Substitutions in an antibody Fv modelled against a heavy-metal-associated domain

Target, a heavy-metal-associated domain-containing protein from Pseudomonadota: MRRRQMQLRLKIDGMHCGGCSRSVQNVLSKVANVDSANVDLATGQAIVTAADTVDAAALIAAVEDAGYDASVLPSQ

Starting Fv: VH: EVQLQQSGPELVKPGASVKVSCKASGYDFTSGGMYWVKQNHGESLEWIAYIVPREDLSFYNQKFQGKATVTLDKSSSTAFMHLNSLTSEDSAVYYCARKEKHSTFWGQGTLVTVSA VL: QAVVTQESALTTSPGETVTLTCRSSTGAVTTSDPANWVQEKPDHLFSGLIGVTSNRAPGVPARFSGSLTGDKAVLTITGAQTEDEAIYFCALWYRGHRVFGGGTKLTVL

Structure prediction before any mutation:
Amino acid sequence: MRRRQMQLRLKIDGMHCGGCSRSVQNVLSKVANVDSANVDLATGQAIVTAADTVDAAALIAAVEDAGYDASVLPSQ
Amino acid sequence: EVQLQQSGPELVKPGASVKVSCKASGYDFTSGGMYWVKQNHGESLEWIAYIVPREDLSFYNQKFQGKATVTLDKSSSTAFMHLNSLTSEDSAVYYCARKEKHSTFWGQGTLVTVSA
Amino acid sequence: QAVVTQESALTTSPGETVTLTCRSSTGAVTTSDPANWVQEKPDHLFSGLIGVTSNRAPGVPARFSGSLTGDKAVLTITGAQTEDEAIYFCALWYRGHRVFGGGTKLTVL
């Protein structure tokens, strides 16, 4: 069976500028099994498109390593 | 102020299991993630797992998948790491380390010695 | 598959500036590869020094600074002191993995 994709929504605290959101987008995009990450500074949210094997803790760790806080938002 | 107090040294036989505890104090246990780290004989360091207390999520180094299991008890602000099926290769000092915004705070280490 | 490489040992003297490097086998270390620096003093005493490549942890002396130089992360100690004799580890985040370097033993004579 080929790779399945899913989306995860993250709440990102501590972003106050465009540079901040780009930094978060960059570290999220480098996490294993992530296809893309889109960060919205206005809402403080990220949408991560990834394989269904992606590790949510790794996404949180990436954001924290960039200097911000993250939590997983419920599915819509 | 932040303190991570780990359980005492363990001397165990091959094939046994061990559970290392890490009691946190001086901060909100859910305010950041926690690492587990192995320090090998040659003093090299390997991360084992990351646990996110707020989400009760964990992420493992693939090398330690099946060897280590990390858990937590929010009510006692304590994290645990269980190592199974011990061999001499597992003899090491194990640390918990708390991630805070721009720092890490480390426990004192737990020596695990696996001896026949 | 990342290997993080540090000098195995460096010797300096009190008052001198010393630079420790942290190189990745997978390419240049950039702002997208946050670096952490950790100090180990005798009896396995670990202290976090630098996070997010350049941010000093609270209480860390100003003589410690982190930066990116060329293709690598760098820890600089400006005006080394005898108590800075320690082992310094860098860790790089790489694709969901935290990878430690082998550590640099700094001797201050």
């Amino acid at each position: 069976m080929r790779r399945r994709q899913m989306q995860l929504r993250l709440k990102i605290d501590g972003m106050h500028c465009g540079g901040c959101s780009r930094s978060v987008q960059n570290v999220l995009s480098k996490v294993a099994n992530v296809d893309s990450a889109n960060v919205d500074l206005a809402t403080g949210q990220a949408i991560v498109t990834a394989a269904d094997t992606v590790d949510a803790a790794a996404l949180i760790a990436a954001v924290e390593d960039a200097g911000y806080d993250a939590s997983v938002l419920p599915s819509q | 102020e932040v303190q991570l107090q780990q359980s005492g040294p363990e001397l165990v036989k091959p094939g046994a299991s061990v559970k290392v505890s890490c009691k946190a104090s001086g901060y909100d246990f859910t305010s950041g993630g926690m690492y587990w780290v192995k320090q090998n004989h040659g003093e090299s360091l390997e991360w084992i797992a990351y646990i996110v207390p707020r989400e009760d999520l964990s992420f493992y180094n693939q090398k330690f998948q099946g060897k280590a299991t990390v858990t937590l008890d929010k009510s006692s602000s304590t994290a645990f790491m269980h190592l199974n099926s011990l061999t001499s290769e597992d003899s090491a000092v194990y640390y918990c380390a708390r991630k805070e915004k721009h720092s890490t705070f480390w426990g004192q280490g737990t020596l695990v010695t696996v001896s026949a | 598959q990342a290997v993080v490489t540090q000098e195995s040992a460096l010797t300096t003297s009190p008052g001198e500036t010393v630079t420790l490097t942290c190189r990745s086998s997978t390419g240049a270390v950039t702002t997208s590869d946050p670096a952490n620096w950790v100090q180990e003093k005798p009896d396995h005493l670990f202290s976090g020094l630098i996070g997010v490549t350049s941010n000093r942890a609270p209480g860390v002396p100003a003589r410690f600074s982190g930066s990116l130089t060329g293709d690598k992360a760098v820890l600089t100690i400006t005006g080394a002191q005898t108590e800075d004799e320690a082992i310094y580890f860098c860790a790089l985040w790489y694709r969901g993995h935290r990878v430690f370097g082998g550590g640099t033993k700094l001797t201050v004579l």

The site spanned two helices, one bearing N26, V27 and K30, the other an alanine-rich face leading to the acidic E64 and D65, and extended to a strand at S71 and V72. Binder residues are marked VH or VL and numbered sequentially along each chain; unmarked residues belong to the target. All structures and binding outcomes were computed, not measured. Each candidate was made from the best design so far, the template, and compared with it.

The first candidate, VL V52A, shortened a side chain resting against A66. Predicted binding was essentially unchanged, and the template stayed. Alanine still reached A66, suggesting that the extra methyl groups added little.

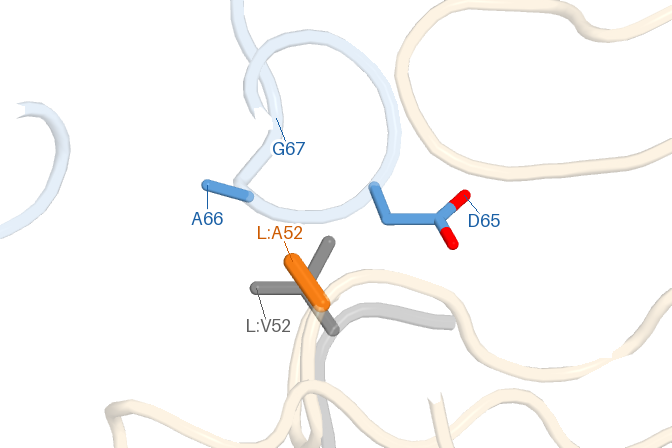
VL V52A beside D65, A66 and G67, with the old side chain gray, the new one orange and target residues blue. The close-ups each come from a single predicted structure, whose polar contacts are dashed; the text goes by what most predictions agree on, which may be fewer bonds.

VH G33N and Y50A replaced a glycine grazing E64 and a tyrosine that lay against A61 and hydrogen-bonded to E64. The pair was predicted to reduce affinity sharply. No reliable pose emerged; losing the tyrosine or crowding the glycine site could each have contributed.

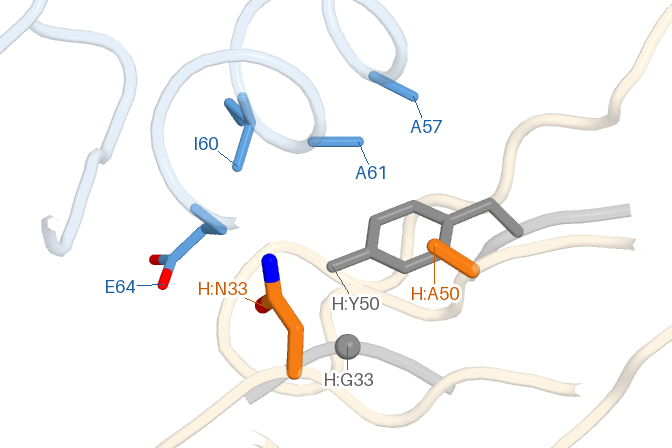
VH G33N and Y50A with A57, I60, A61 and E64.

VH L57S and H102Y changed a leucine covering A56 and A57 and a histidine without stable target contact. The computed verdict was stabilizing, and both entered the template. Serine hydrogen-bonded to the A57 backbone, as did VH K99 to that of E64, while the tyrosine made no lasting contact. A small hydroxyl plausibly suited the exposed backbone, although neither substitution was tested alone.

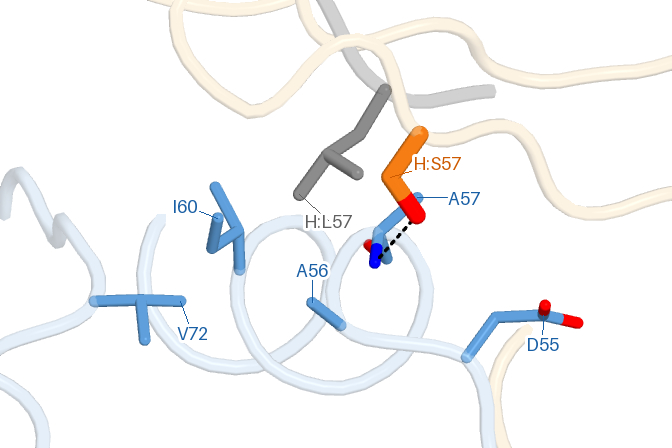
VH L57S with D55, A56, A57, I60 and V72.

VH K101L replaced a lysine that only brushed G67. Carrying it, the binder was impaired in predicted binding. Leucine settled against G67, but that may not have repaid the loss of a positive charge near an acidic surface.

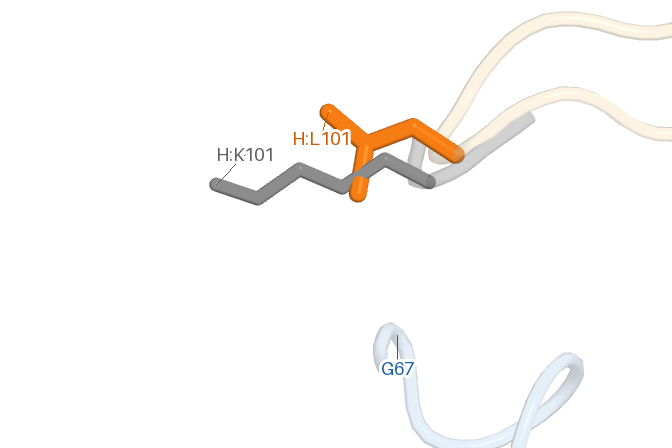
VH K101L beside G67.

VH K99H altered the lysine bonded to the E64 backbone. It was predicted to lower affinity greatly. Histidine kept that bond, but VH S57 lost its hold on A57. A shorter, mostly neutral ring probably complemented E64 and D65 less well.

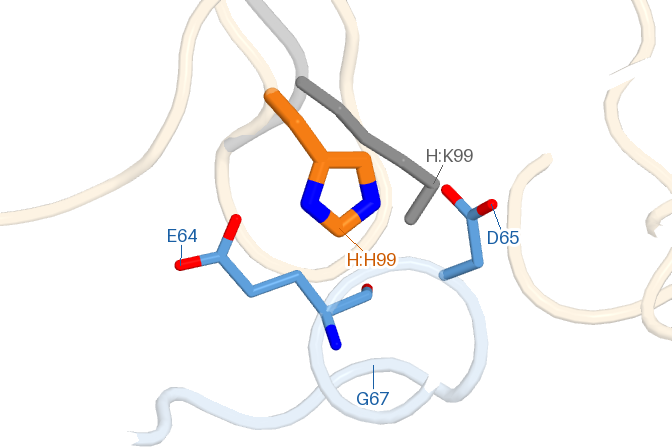
VH K99H with E64, D65 and G67.

VH Y50R exchanged the tyrosine touching A57, A61 and E64. The model judged it destabilizing. The Fv adopted a different pose, with arginine bonded to the G67 backbone and lying against Y68, suggesting that it could not fill the ring's role.

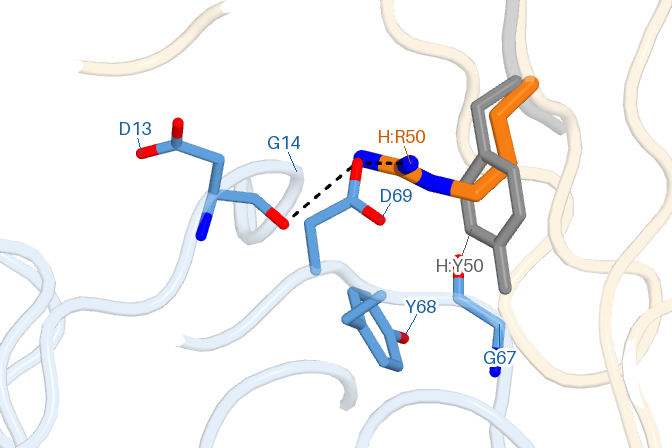
VH Y50R with D13, G14, G67, Y68 and D69, the old binder laid onto the new pose.

VH G32N, VH E55R and VL R95G came together. The glycine had skimmed E64, the arginine had skimmed K30 to A32, and the glutamate had contacted I60 and bonded to the V72 backbone. With all three, modelled binding was weaker. VH R55 touched V72 without the bond, plausibly because arginine cannot accept one from a backbone amide. The other two positions stayed peripheral, and individual effects were unresolved.

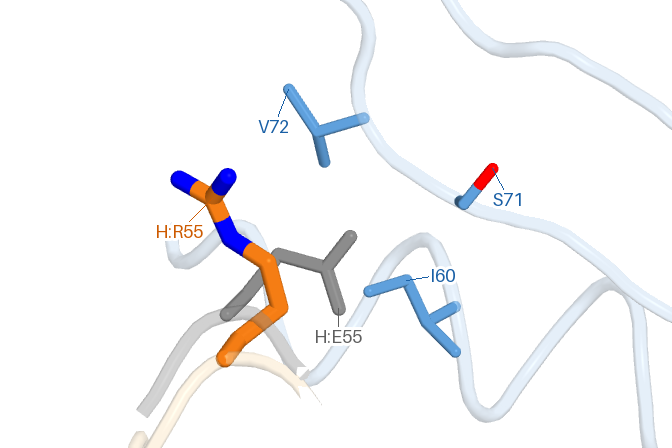
VH E55R with I60, S71 and V72.

VH S57R and VL S32V removed serines hydrogen-bonded to the A57 backbone and N26, respectively. Affinity was predicted to fall. Arginine leaned on A56 and valine on N26 and K30, so packing replaced both bonds, apparently a poor exchange.

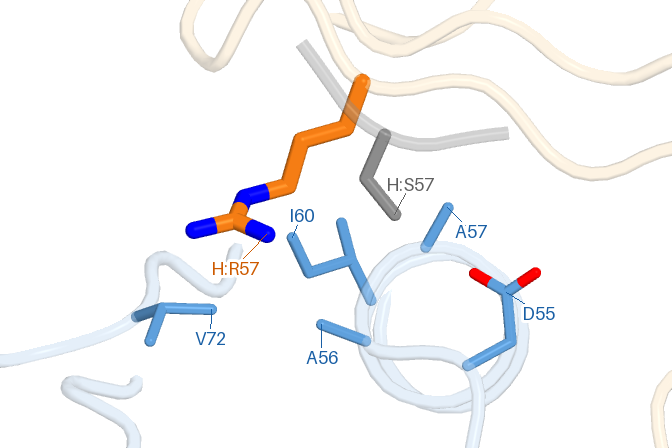
VH S57R with D55, A56, A57, I60 and V72.

VH Y50F and S58T removed the hydroxyl bonded to E64 and enlarged a serine barely reaching D55 and A57. The computed effect was destabilizing. Phenylalanine met A61 and E64, threonine made no stable contact, and the pose shifted, separating VH E55 from V72. The hydroxyl may have held the alignment, though the threonine could share responsibility.

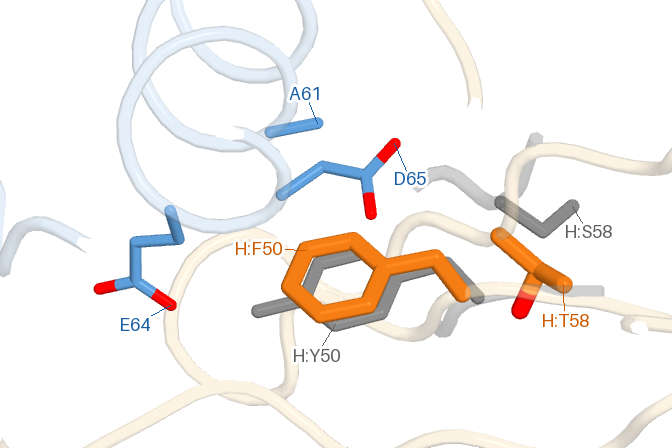
VH Y50F and S58T with A61, E64 and D65, the old binder laid onto the new pose.

VH S58G and VL R98L changed that same marginal serine and an arginine salt-bridged to D65. This candidate was severely impaired in predicted binding. It yielded no dependable pose. Leaving D65 without the arginine was the likelier cause, but glycine may also have loosened the loop.

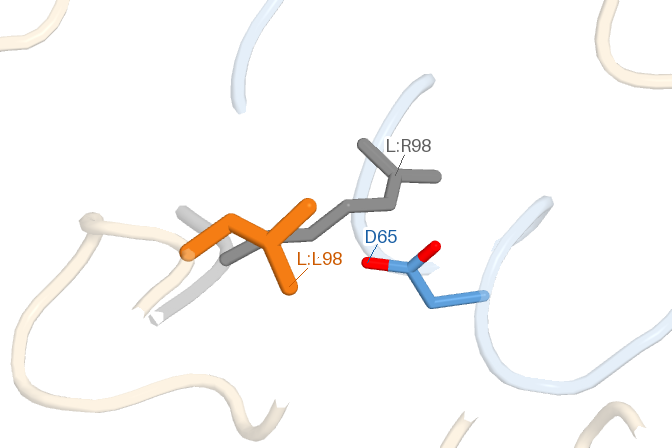
VL R98L beside D65, the variant laid onto the earlier design's pose.

VH K99Y put an aromatic ring in place of the lysine bonded to the E64 backbone. A large drop in affinity was predicted. Tyrosine hardly reached E64, and VH S57 again let go of A57. As with histidine, the result suggested a need for a flexible, positive side chain.

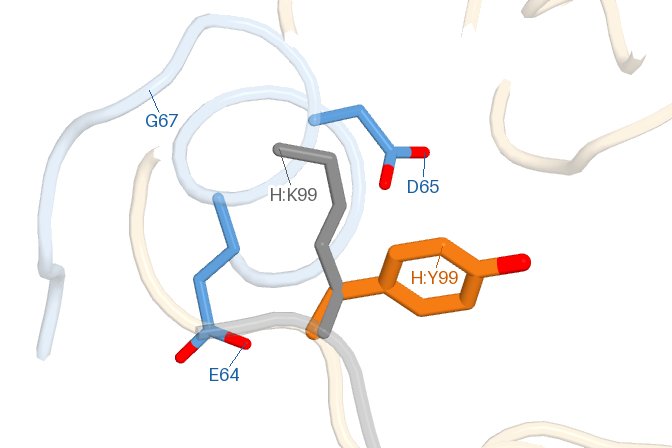
VH K99Y with E64, D65 and G67.

VL V52A, trimming the valine against A66, was tried again on the template now containing VH S57 and Y102. It was computed to be stabilizing and was carried forward. Alanine retained A66, and VH F59 regained D55. The contacts did not clearly explain the difference from the earlier attempt, but the effect appeared to depend on background.

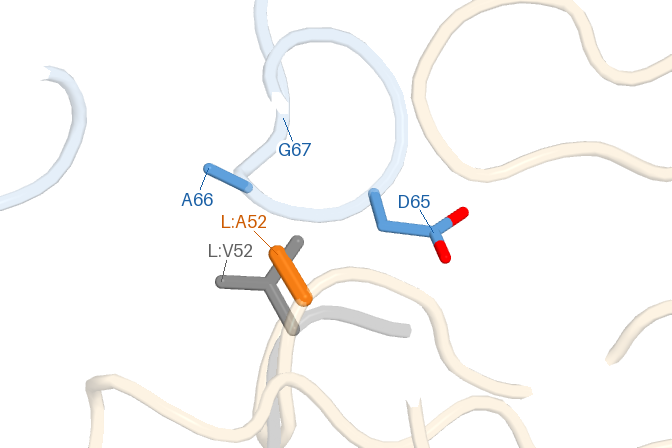
VL V52A with D65, A66 and G67.

VH V52L, VH Y102K and VL R95T changed a valine against A57 and I60, a tyrosine grazing G67 and an arginine grazing K30 to A32. Together they left modelled binding much poorer. Leucine kept the valine's partners, lysine made no stable contact and threonine met K30, but VH E55 lost I60 and VH S57 lost A57. The larger leucine may have displaced these neighbors, although it was not tested separately.

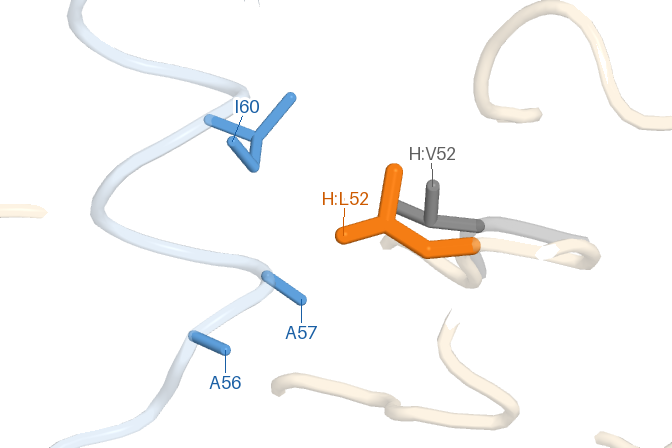
VH V52L with A56, A57 and I60.

VH F59W and Y102F altered rings that covered D55, A57 and A58 and brushed G67, respectively. The pair was predicted to preserve affinity and was not adopted. Tryptophan traded D55 for A61, and phenylalanine rested on G67. Both sites seemed to accommodate another aromatic residue.

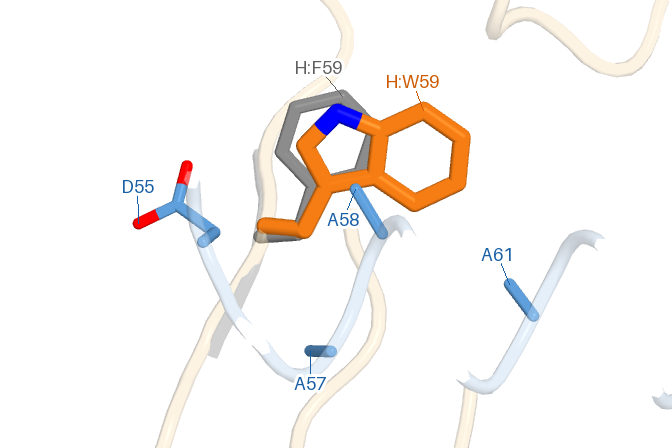
VH F59W with D55, A57, A58 and A61.

VL S32P replaced the serine bonded to N26 and touching K30. The model found it strongly destabilizing. Proline merely rested on N26; it lacks a hydrogen-bond donor and may also have constrained the loop.

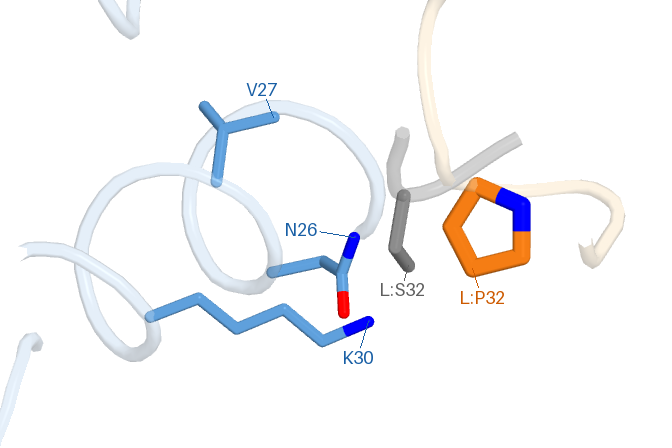
VL S32P with N26, V27 and K30.

VH Y50N shortened the residue spanning A57, A61 and E64. With it, predicted binding was far weaker. Asparagine scarcely reached the alanines and did not bond to E64, and VH K99 lost its backbone bond. Polarity without the ring's reach seemed insufficient.

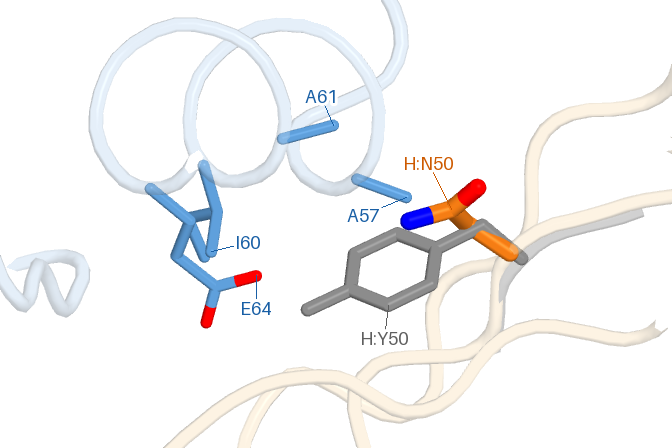
VH Y50N with A57, I60, A61 and E64.

VL P34L and A52V enlarged a proline against V27, D65 and A66 and restored the valine beside A66. Affinity was predicted to decline. Both kept their partners, but VH S57 and Y50 lost A57. The valine's return fitted the preceding result at that position, leaving the leucine's share uncertain.

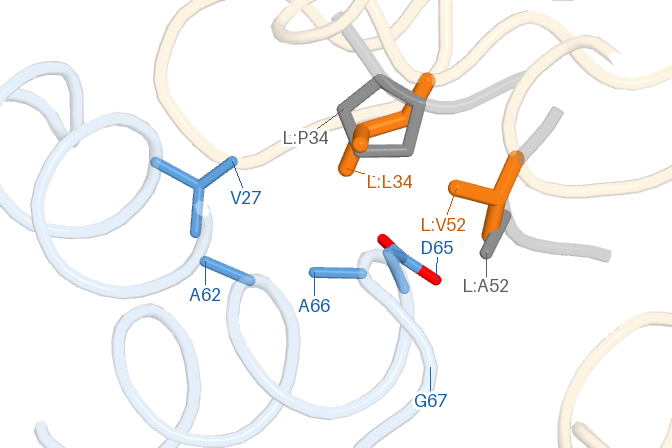
VL P34L and A52V with V27, A62, D65, A66 and G67.

VH G32A, VH F59V and VL A57G changed two residues without stable target contact and the phenylalanine over D55, A57 and A58. The computed verdict was stabilizing, and all three were retained. Valine kept A57 and A58, the other two remained out of contact, and VH S57 added a bond to the A56 backbone, while VH K99 exchanged its E64 bond for packing. Less bulk may have let the loop sit closer, but no substitution was isolated.

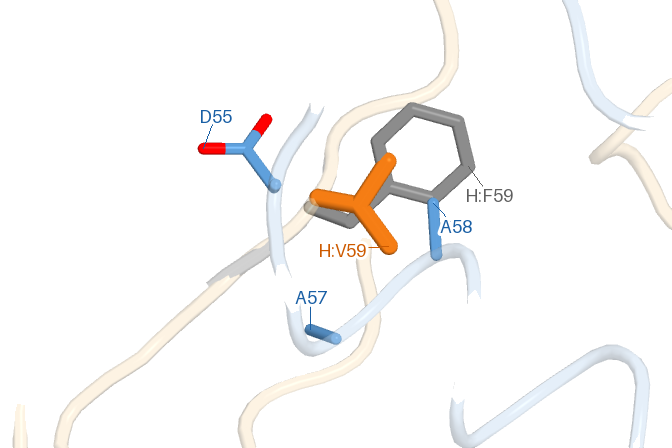
VH F59V with D55, A57 and A58.

That candidate was the best overall, with a confidently modelled interface and far better predicted binding than the start. It carried VH G32A, L57S, F59V and H102Y, and VL V52A and A57G.

Final Fv: VH: EVQLQQSGPELVKPGASVKVSCKASGYDFTSAGMYWVKQNHGESLEWIAYIVPREDSSVYNQKFQGKATVTLDKSSSTAFMHLNSLTSEDSAVYYCARKEKYSTFWGQGTLVTVSA VL: QAVVTQESALTTSPGETVTLTCRSSTGAVTTSDPANWVQEKPDHLFSGLIGATSNRGPGVPARFSGSLTGDKAVLTITGAQTEDEAIYFCALWYRGHRVFGGGTKLTVL

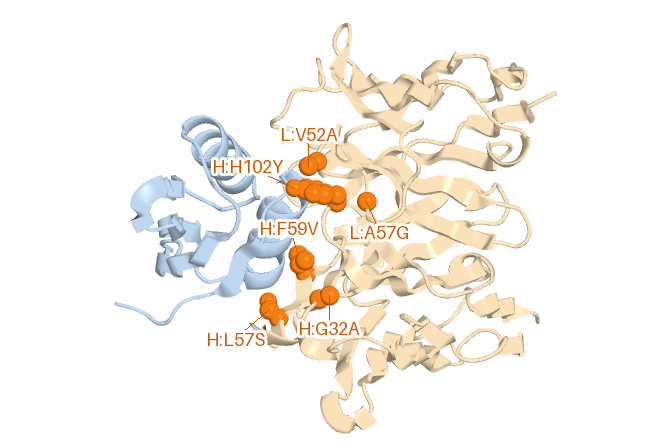
The final complex, target pale blue and binder pale orange, with side chains differing from the start as orange spheres.

Against this target, the predictions favored tyrosine at VH 50, covering A61 and bonding to E64, and positive side chains at VH 99 and VL 98 facing the acidic E64 and D65. Along the alanine-rich helix, they favored compact residues: valine at VH 52, serine at VH 57 bonding to backbone, and alanine at VL 52. VH 59 accepted valine or an aromatic ring. The edges were held by VH E55 at the V72 backbone, VL S32 at N26 and VL D33 salt-bridged to K30, with VL P34 and W93 supplying packing, although VL D33 and W93 were never varied. Several of these preferences rested on combined substitutions. The predictions argued against replacing VH Y50, removing the positive charge at VH 99, VH 101 or VL 98, and trading the serines' hydrogen bonds for bulk or proline.